The target is a carrier domain-containing protein from Phytohabitans rumicis.

Target sequence: MQMADDLRHAGWPAREDIIAILAEVGQRPPELVSERIDSLELARLVYEMEYRYDVHLDLTDERLVQMSTVGGAADVVRAARAAADG

Starting nanobody, numbered sequentially along its chain: QVQLQESGGGLVQAGGSLRLSCAASGSSISDAFLDWDRQAPGKQRELVATISSGGTPYYADSVKGRFTISRDNAKNTVYLQMNSLKPEDTAVYYCNALRRTRGGILVAYWGQGTQVTVSS

Predicted complex (target, then binder):
């Protein structure tokens, strides 16, 4: 079991973790996942992040704009994990 | 429940213009993020443009400077103005909406698409 690797990396989730989810959701190879996330992908990504990673995402309009890119989504989730680590 | 209906597609010569409309019914989309996607035969569906609930637009590199997304909340409609059309813009164009429910859950909606064909 690789649970410690998934949850204890200083930079987790990284871009690659977000790409893997989007590749699975979109049934496409990871190399074909675009940086920009459409509305259908974003709805599914939020669900998967909250479910898989036990985080709460405060989904203001600003946060949703930030989550509309792969890098931004990783940042939002990392920030949510840091807040929950209290 | 929201239903989305795209219109405005058709056949146009390269260099021409089209304006796509996506009318929403059932509920207001004033709080929604709205997208236009497209899919050409044999290709992956790709994001063309998005506009946030606050009106902030974003464009794929392939369409920047040629396409403009806008929203008219009073008419419950999103638009895609497509100028300087190229044959590679030929695709079915889809309208999507993302809304938050009162409970904070995101719900996504999509239309059935409108065909745009750009002849050389």

All structures and binding effects described here are predicted by computation, not measured in a laboratory.

Problem. The starting nanobody is the template, the best design so far. What does arginine in place of its Tyr109 do?

Solution. The mutation is expected to hurt greatly. Tyr109, in CDR3, only grazes the target's Leu40, yet the mutant has no reliable binding pose. The contacts do not explain this.

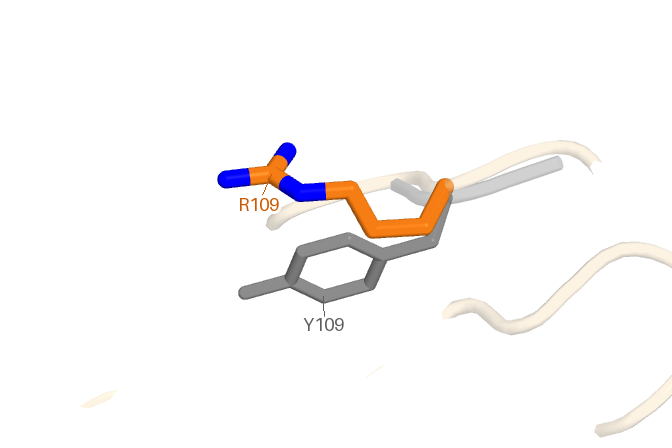
Arginine in place of Tyr109, laid onto the template's pose, with the old side chain gray, the new one orange and no target residue (blue in these close-ups) near enough to draw. The close-ups each come from a single predicted structure, whose polar contacts are dashed; the text follows the consensus of the predictions, so the two can differ.

Problem. How does the binder fare with tryptophan in place of Phe33, in CDR1?

Solution. This is expected to hurt. Phe33 rests against the target's Leu64 and Val65, and the mutant cannot be placed with confidence. The larger ring may fit this hydrophobic patch poorly.

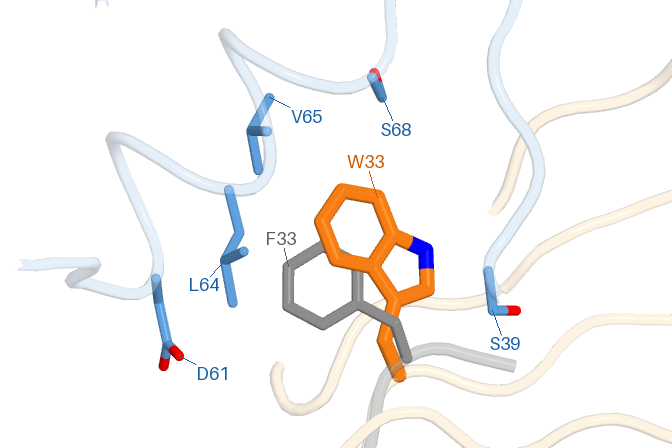
Tryptophan in place of Phe33, near the target's Asp61, Leu64 and Val65.

Problem. What about tryptophan in place of the binder's Arg100, in CDR3?

Solution. It is expected to hurt badly. Arg100 lies against the target's Leu59, hydrogen-bonds to its backbone and forms a salt bridge with Asp61. Tryptophan lacks the charge and flexible reach, which may be why no dependable pose emerges.

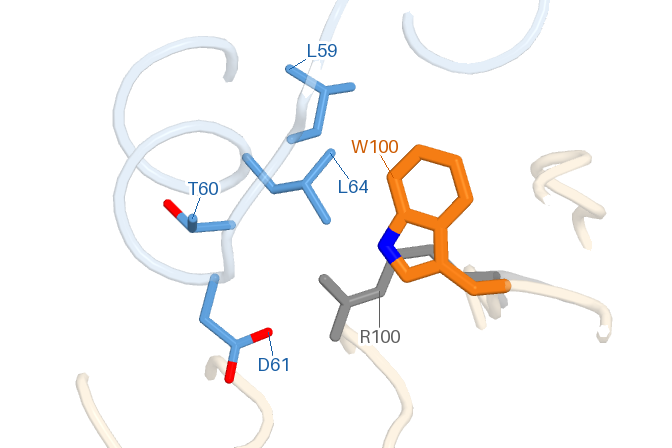
Tryptophan in place of Arg100, near the target's Leu59, Thr60 and Asp61.

Problem. What follows from methionine in place of the binder's Asn96, at the base of CDR3?

Solution. This mutant is expected to hurt binding severely. Asn96 touches the target's Leu40. Although methionine might seem a natural partner for leucine, the pose becomes uncertain, perhaps because the site needs a compact or polar side chain.

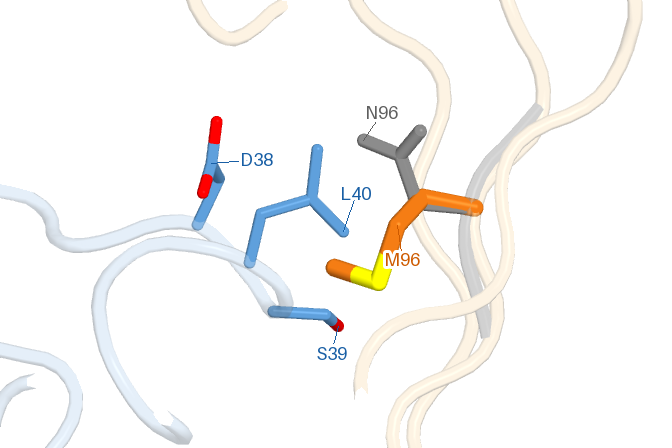
Methionine in place of Asn96, laid onto the template's pose near the target's Ser39 and Leu40.

Problem. What is the effect of tyrosine in place of the binder's Leu98, in CDR3?

Solution. The change is expected to hurt greatly. Leu98 sits against the target's Ser39, Leu42 and Ala43. No clear binding mode is found with tyrosine, suggesting too little room for a ring.

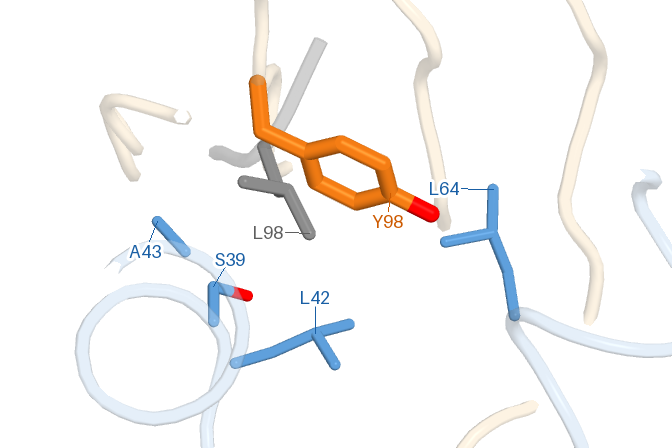
Tyrosine in place of Leu98, near the target's Ser39, Leu42 and Ala43.

Problem. What if the binder takes arginine in place of Tyr58 and alanine in place of Leu106?

Solution. The pair is expected to hurt badly. Tyr58, in CDR2, leans on the target's Arg36, while Leu106, in CDR3, meets its Val46, Leu59 and Leu64. The mutant's placement is unresolved. Charge repulsion at Arg36, lost hydrophobic packing or both could be responsible.

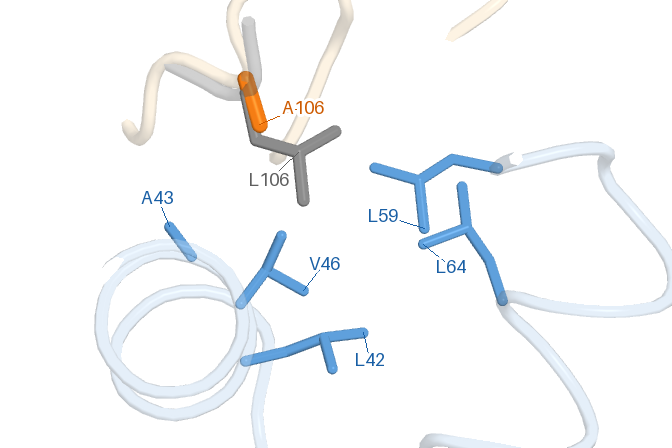
Alanine in place of Leu106, laid onto the template's pose near the target's Val46, Leu59 and Leu64.

Problem. How do valine in place of the binder's Phe33 and leucine in place of its Ala108 fare together?

Solution. They are expected to hurt severely, and no trustworthy pose remains. Valine may fall short of the target's Leu64 and Val65, while leucine may crowd its Leu40, which Ala108 in CDR3 already touches. The two effects cannot be separated.

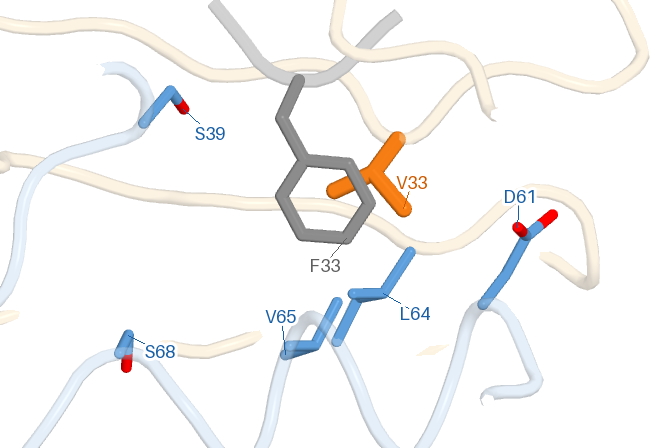
Valine in place of Phe33, near the target's Leu64 and Val65.

Problem. What does histidine in place of the binder's Asp35, in CDR1, do?

Solution. It is expected to hurt. Asp35 lies against the target's like-charged Asp38, but also hydrogen-bonds to the side chain and backbone of Ser39. Histidine leaves the pose in doubt, so those bonds probably outweigh any repulsion.

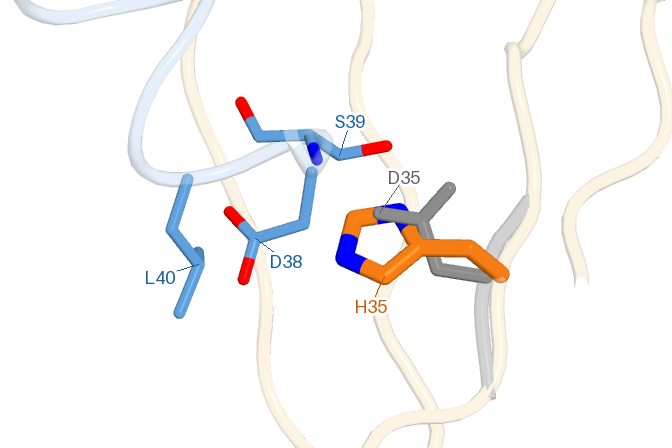
Histidine in place of Asp35, laid onto the template's pose near the target's Asp38 and Ser39.

Problem. What comes of leucine in place of the binder's Phe33 with threonine in place of its Ser53?

Solution. The combination is expected to hurt greatly and gives no convincing complex. Leucine may cover the target's Leu64 and Val65 less well, or threonine may disturb the hydrogen bond from Ser53, in CDR2, to the target's Asp61. Neither mutation is tested alone.

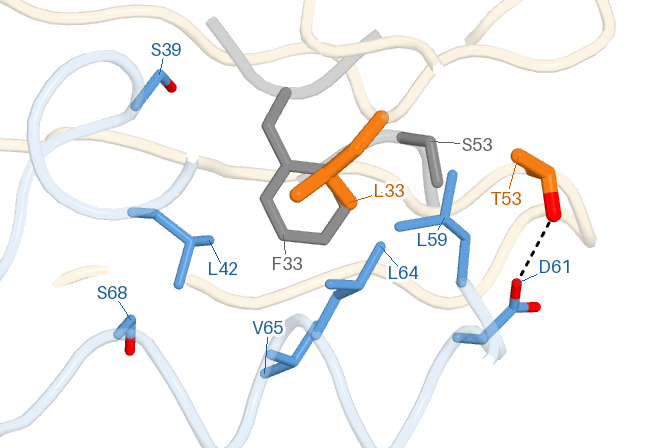
Leucine in place of Phe33 and threonine in place of Ser53, near the target's Asp61, Leu64 and Val65.

Problem. What happens with alanine in place of the binder's Leu98?

Solution. This is expected to help. Ala98 keeps contact with the target's Ser39 but gives up Leu42 and Ala43, and the binder's Phe33 and Leu106 now reach Leu42. Taken with the tyrosine result, this suggests that a small residue lets its neighbors settle closer. The mutant becomes the template.

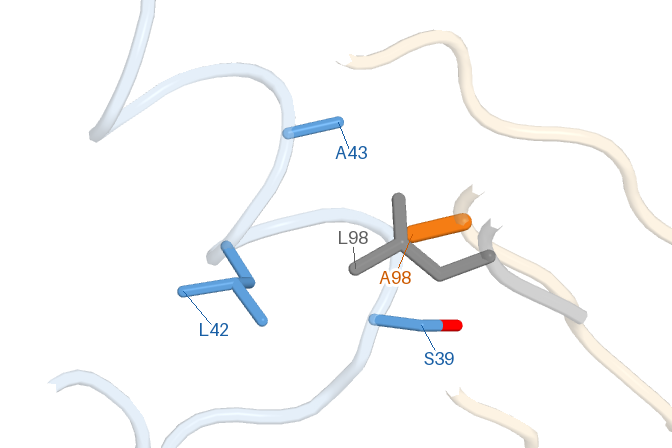
Alanine in place of Leu98, near the target's Ser39, Leu42 and Ala43.

Problem. How does threonine in place of the binder's Pro57, in CDR2, compare?

Solution. The mutation is expected to help. Neither residue touches the target consistently, but the binder's adjacent Thr56 gains contact with the target's Val65. Removing proline's backbone constraint may let the loop shift. Thr57 joins Ala98 in the template.

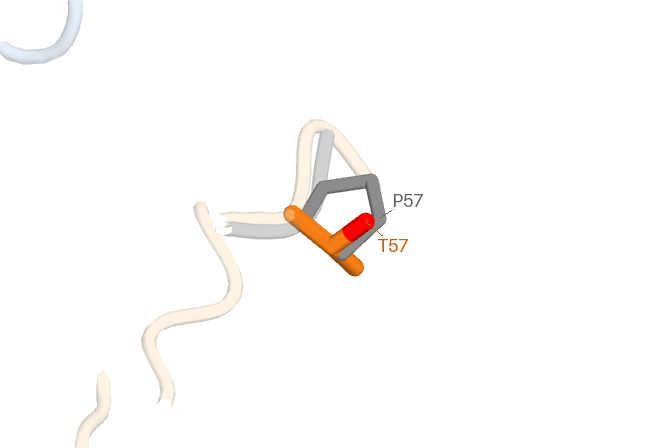
Threonine in place of Pro57, with no target residue near enough to draw.

Problem. What does phenylalanine in place of the binder's Tyr58 do?

Solution. It is expected to make little difference. The ring stays against the target's Arg36 and also reaches Val65. The tyrosine hydroxyl appears dispensable, but the added contact brings no clear gain, so the template keeps Tyr58.

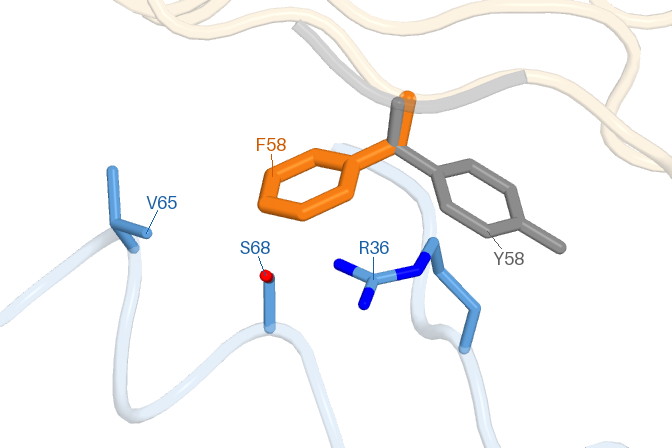
Phenylalanine in place of Tyr58, near the target's Arg36 and Val65.

Problem. And tryptophan in place of the binder's Tyr58?

Solution. Binding is expected to stay about the same. Trp58 also lies against the target's Arg36, and the backbone of the binder's Phe33 gains a hydrogen bond to the target's Ser39. Aromatic rings often stack on arginine, and all three seem to serve here. The template is unchanged.

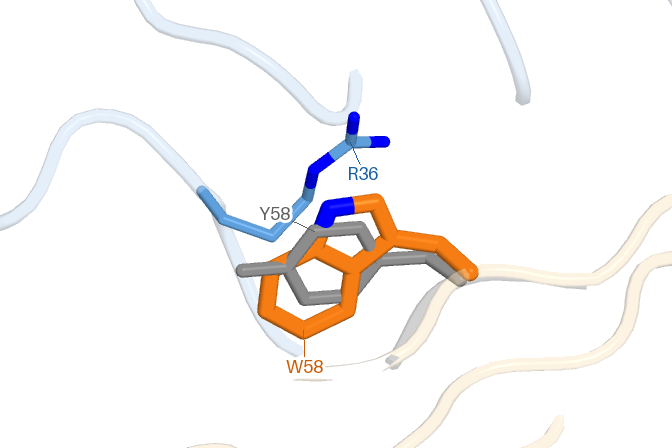
Tryptophan in place of Tyr58, beside the target's Arg36.

Problem. What results from serine in place of the binder's Asp35?

Solution. Serine is expected to hurt badly, with no well-defined pose. It removes the charge beside the target's Asp38 but may be too short to bond with Ser39. Since both a larger and a smaller residue do worse, aspartate's particular geometry or charge seems to matter.

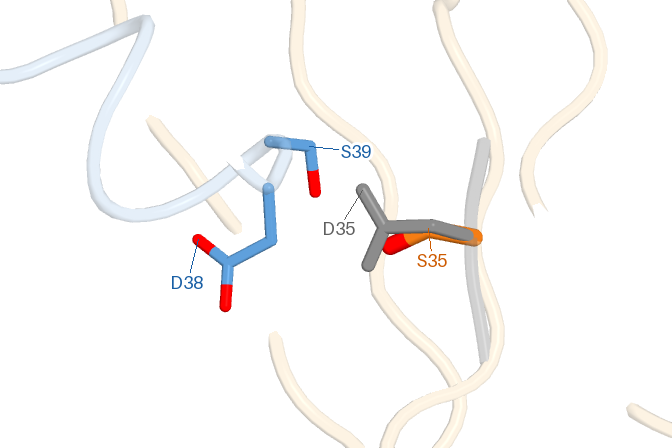
Serine in place of Asp35, laid onto the template's pose near the target's Asp38 and Ser39.

Problem. How does the binder fare with arginine in place of both Tyr58 and Tyr109?

Solution. This is expected to hurt severely, and the binder's position becomes uncertain. Arg58 would trade a ring for a like charge beside the target's Arg36. However, Arg109 alone is already predicted to be very damaging in the starting design, so the share due to Arg58 is unknown.

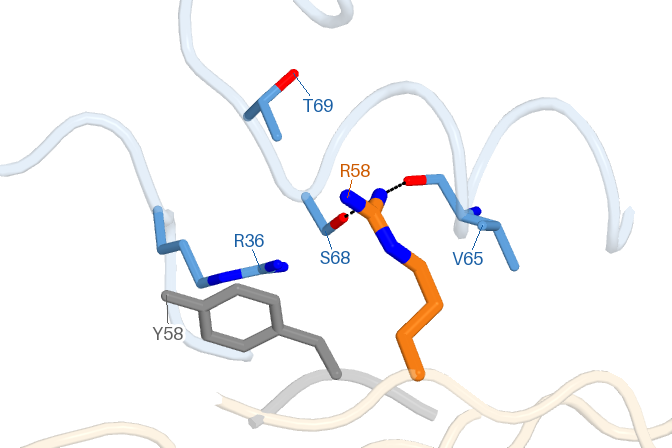
Arginine in place of Tyr58, near the target's Arg36 and Val65.

Problem. What about threonine in place of the binder's Ser53 with tryptophan in place of its Thr56, both in CDR2?

Solution. Together they are expected to help. Thr53 loses serine's hydrogen bonds to the target's Asp61 and only brushes it, while Trp56 keeps the contact with Val65. In CDR3, Ile105 gains contact with the target's Glu50 and Tyr51, and Leu106 with its Leu59. A broader hydrophobic surface may outweigh the lost bonds, though neither mutation can be credited alone. Both enter the template.

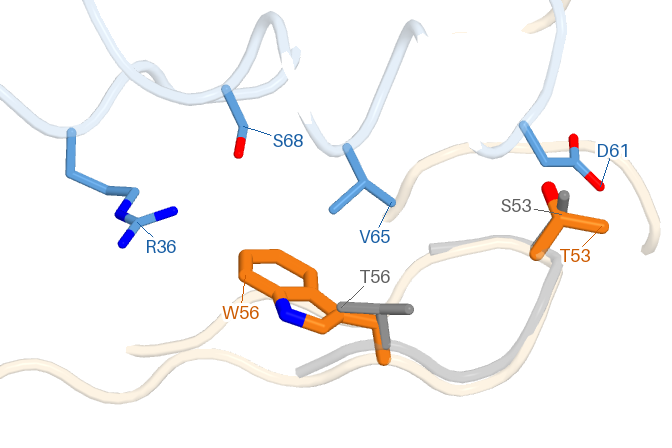
Tryptophan in place of Thr56 and threonine in place of Ser53, near the target's Asp61, Val65 and Ser68.

Problem. What is the effect of asparagine in place of the binder's Asp35 with phenylalanine in place of its Tyr109?

Solution. The pair is expected to hurt greatly, leaving no credible pose. Asparagine turns an accepting oxygen into a hydrogen-bond donor, which could disrupt bonding to the target's Ser39. That fits the other Asp35 mutants, but losing the Tyr109 hydroxyl may also contribute, despite that residue's faint contact with the target's Leu40.

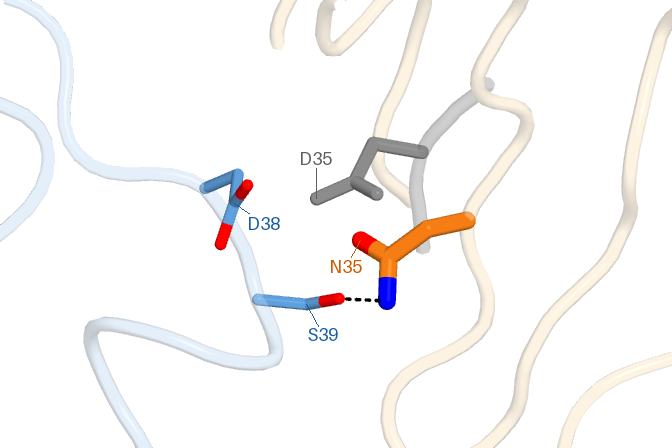
Asparagine in place of Asp35, near the target's Asp38 and Ser39.

Problem. What happens with glycine in place of the binder's Asn96 and alanine in place of its Leu106?

Solution. These mutations are expected to hurt badly, and the complex cannot be modelled with assurance. Glycine removes the side chain touching the target's Leu40. Alanine is probably too small for the patch of Leu42, Ala43, Val46, Leu59 and Leu64 that Leu106 covers. Either loss could account for the result.

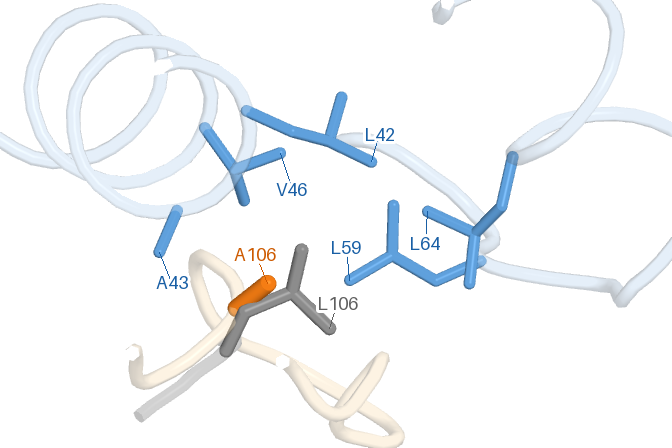
Alanine in place of Leu106, laid onto the template's pose near the target's Leu42, Val46, Leu59 and Leu64.

The best design overall carries Thr53, Trp56, Thr57 and Ala98. It is expected to bind far better than the starting nanobody, and its interface is predicted with confidence.

Final sequence: QVQLQESGGGLVQAGGSLRLSCAASGSSISDAFLDWDRQAPGKQRELVATISTGGWTYYADSVKGRFTISRDNAKNTVYLQMNSLKPEDTAVYYCNAARRTRGGILVAYWGQGTQVTVSS

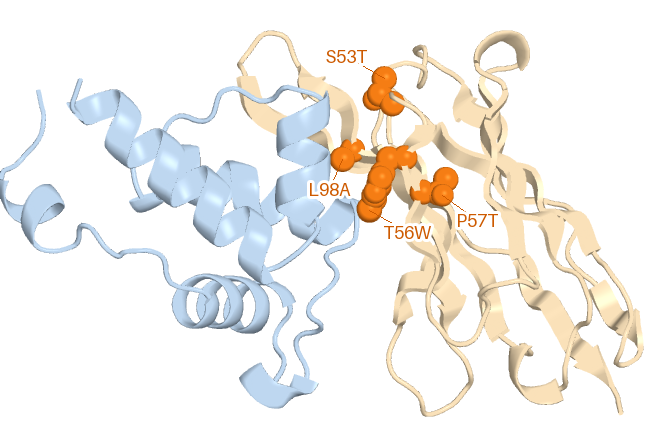
The final complex, with the target pale blue, the binder pale orange and the side chains that differ from the start as orange spheres.

For this target, the predictions favor a binder that covers the hydrophobic surface of Leu42, Val46, Leu59, Leu64 and Val65. The binder's Phe33 and Leu106 do much of this, with a small residue at 98 apparently making room for them. In CDR2, threonine is preferred to proline at 57, Thr53 and Trp56 are favored as a pair, and any of the three aromatics tried at 58 suits the target's Arg36.

The favored polar anchors are the binder's Asp35, bonded to the target's Ser39 despite nearby Asp38, and Arg100, bonded to the backbone of the target's Leu59, though its salt bridge is absent from the final model. The binder's Asn96, Ala108 and Trp110 surround the target's Leu40.

The predictions disfavor replacing the binder's Asp35 or Phe33, bulk at 98, methionine at 96, tryptophan at 100 and arginine at 109. Alanine at 106, arginine at 58 and leucine at 108 also look risky, although each is tested only alongside another mutation.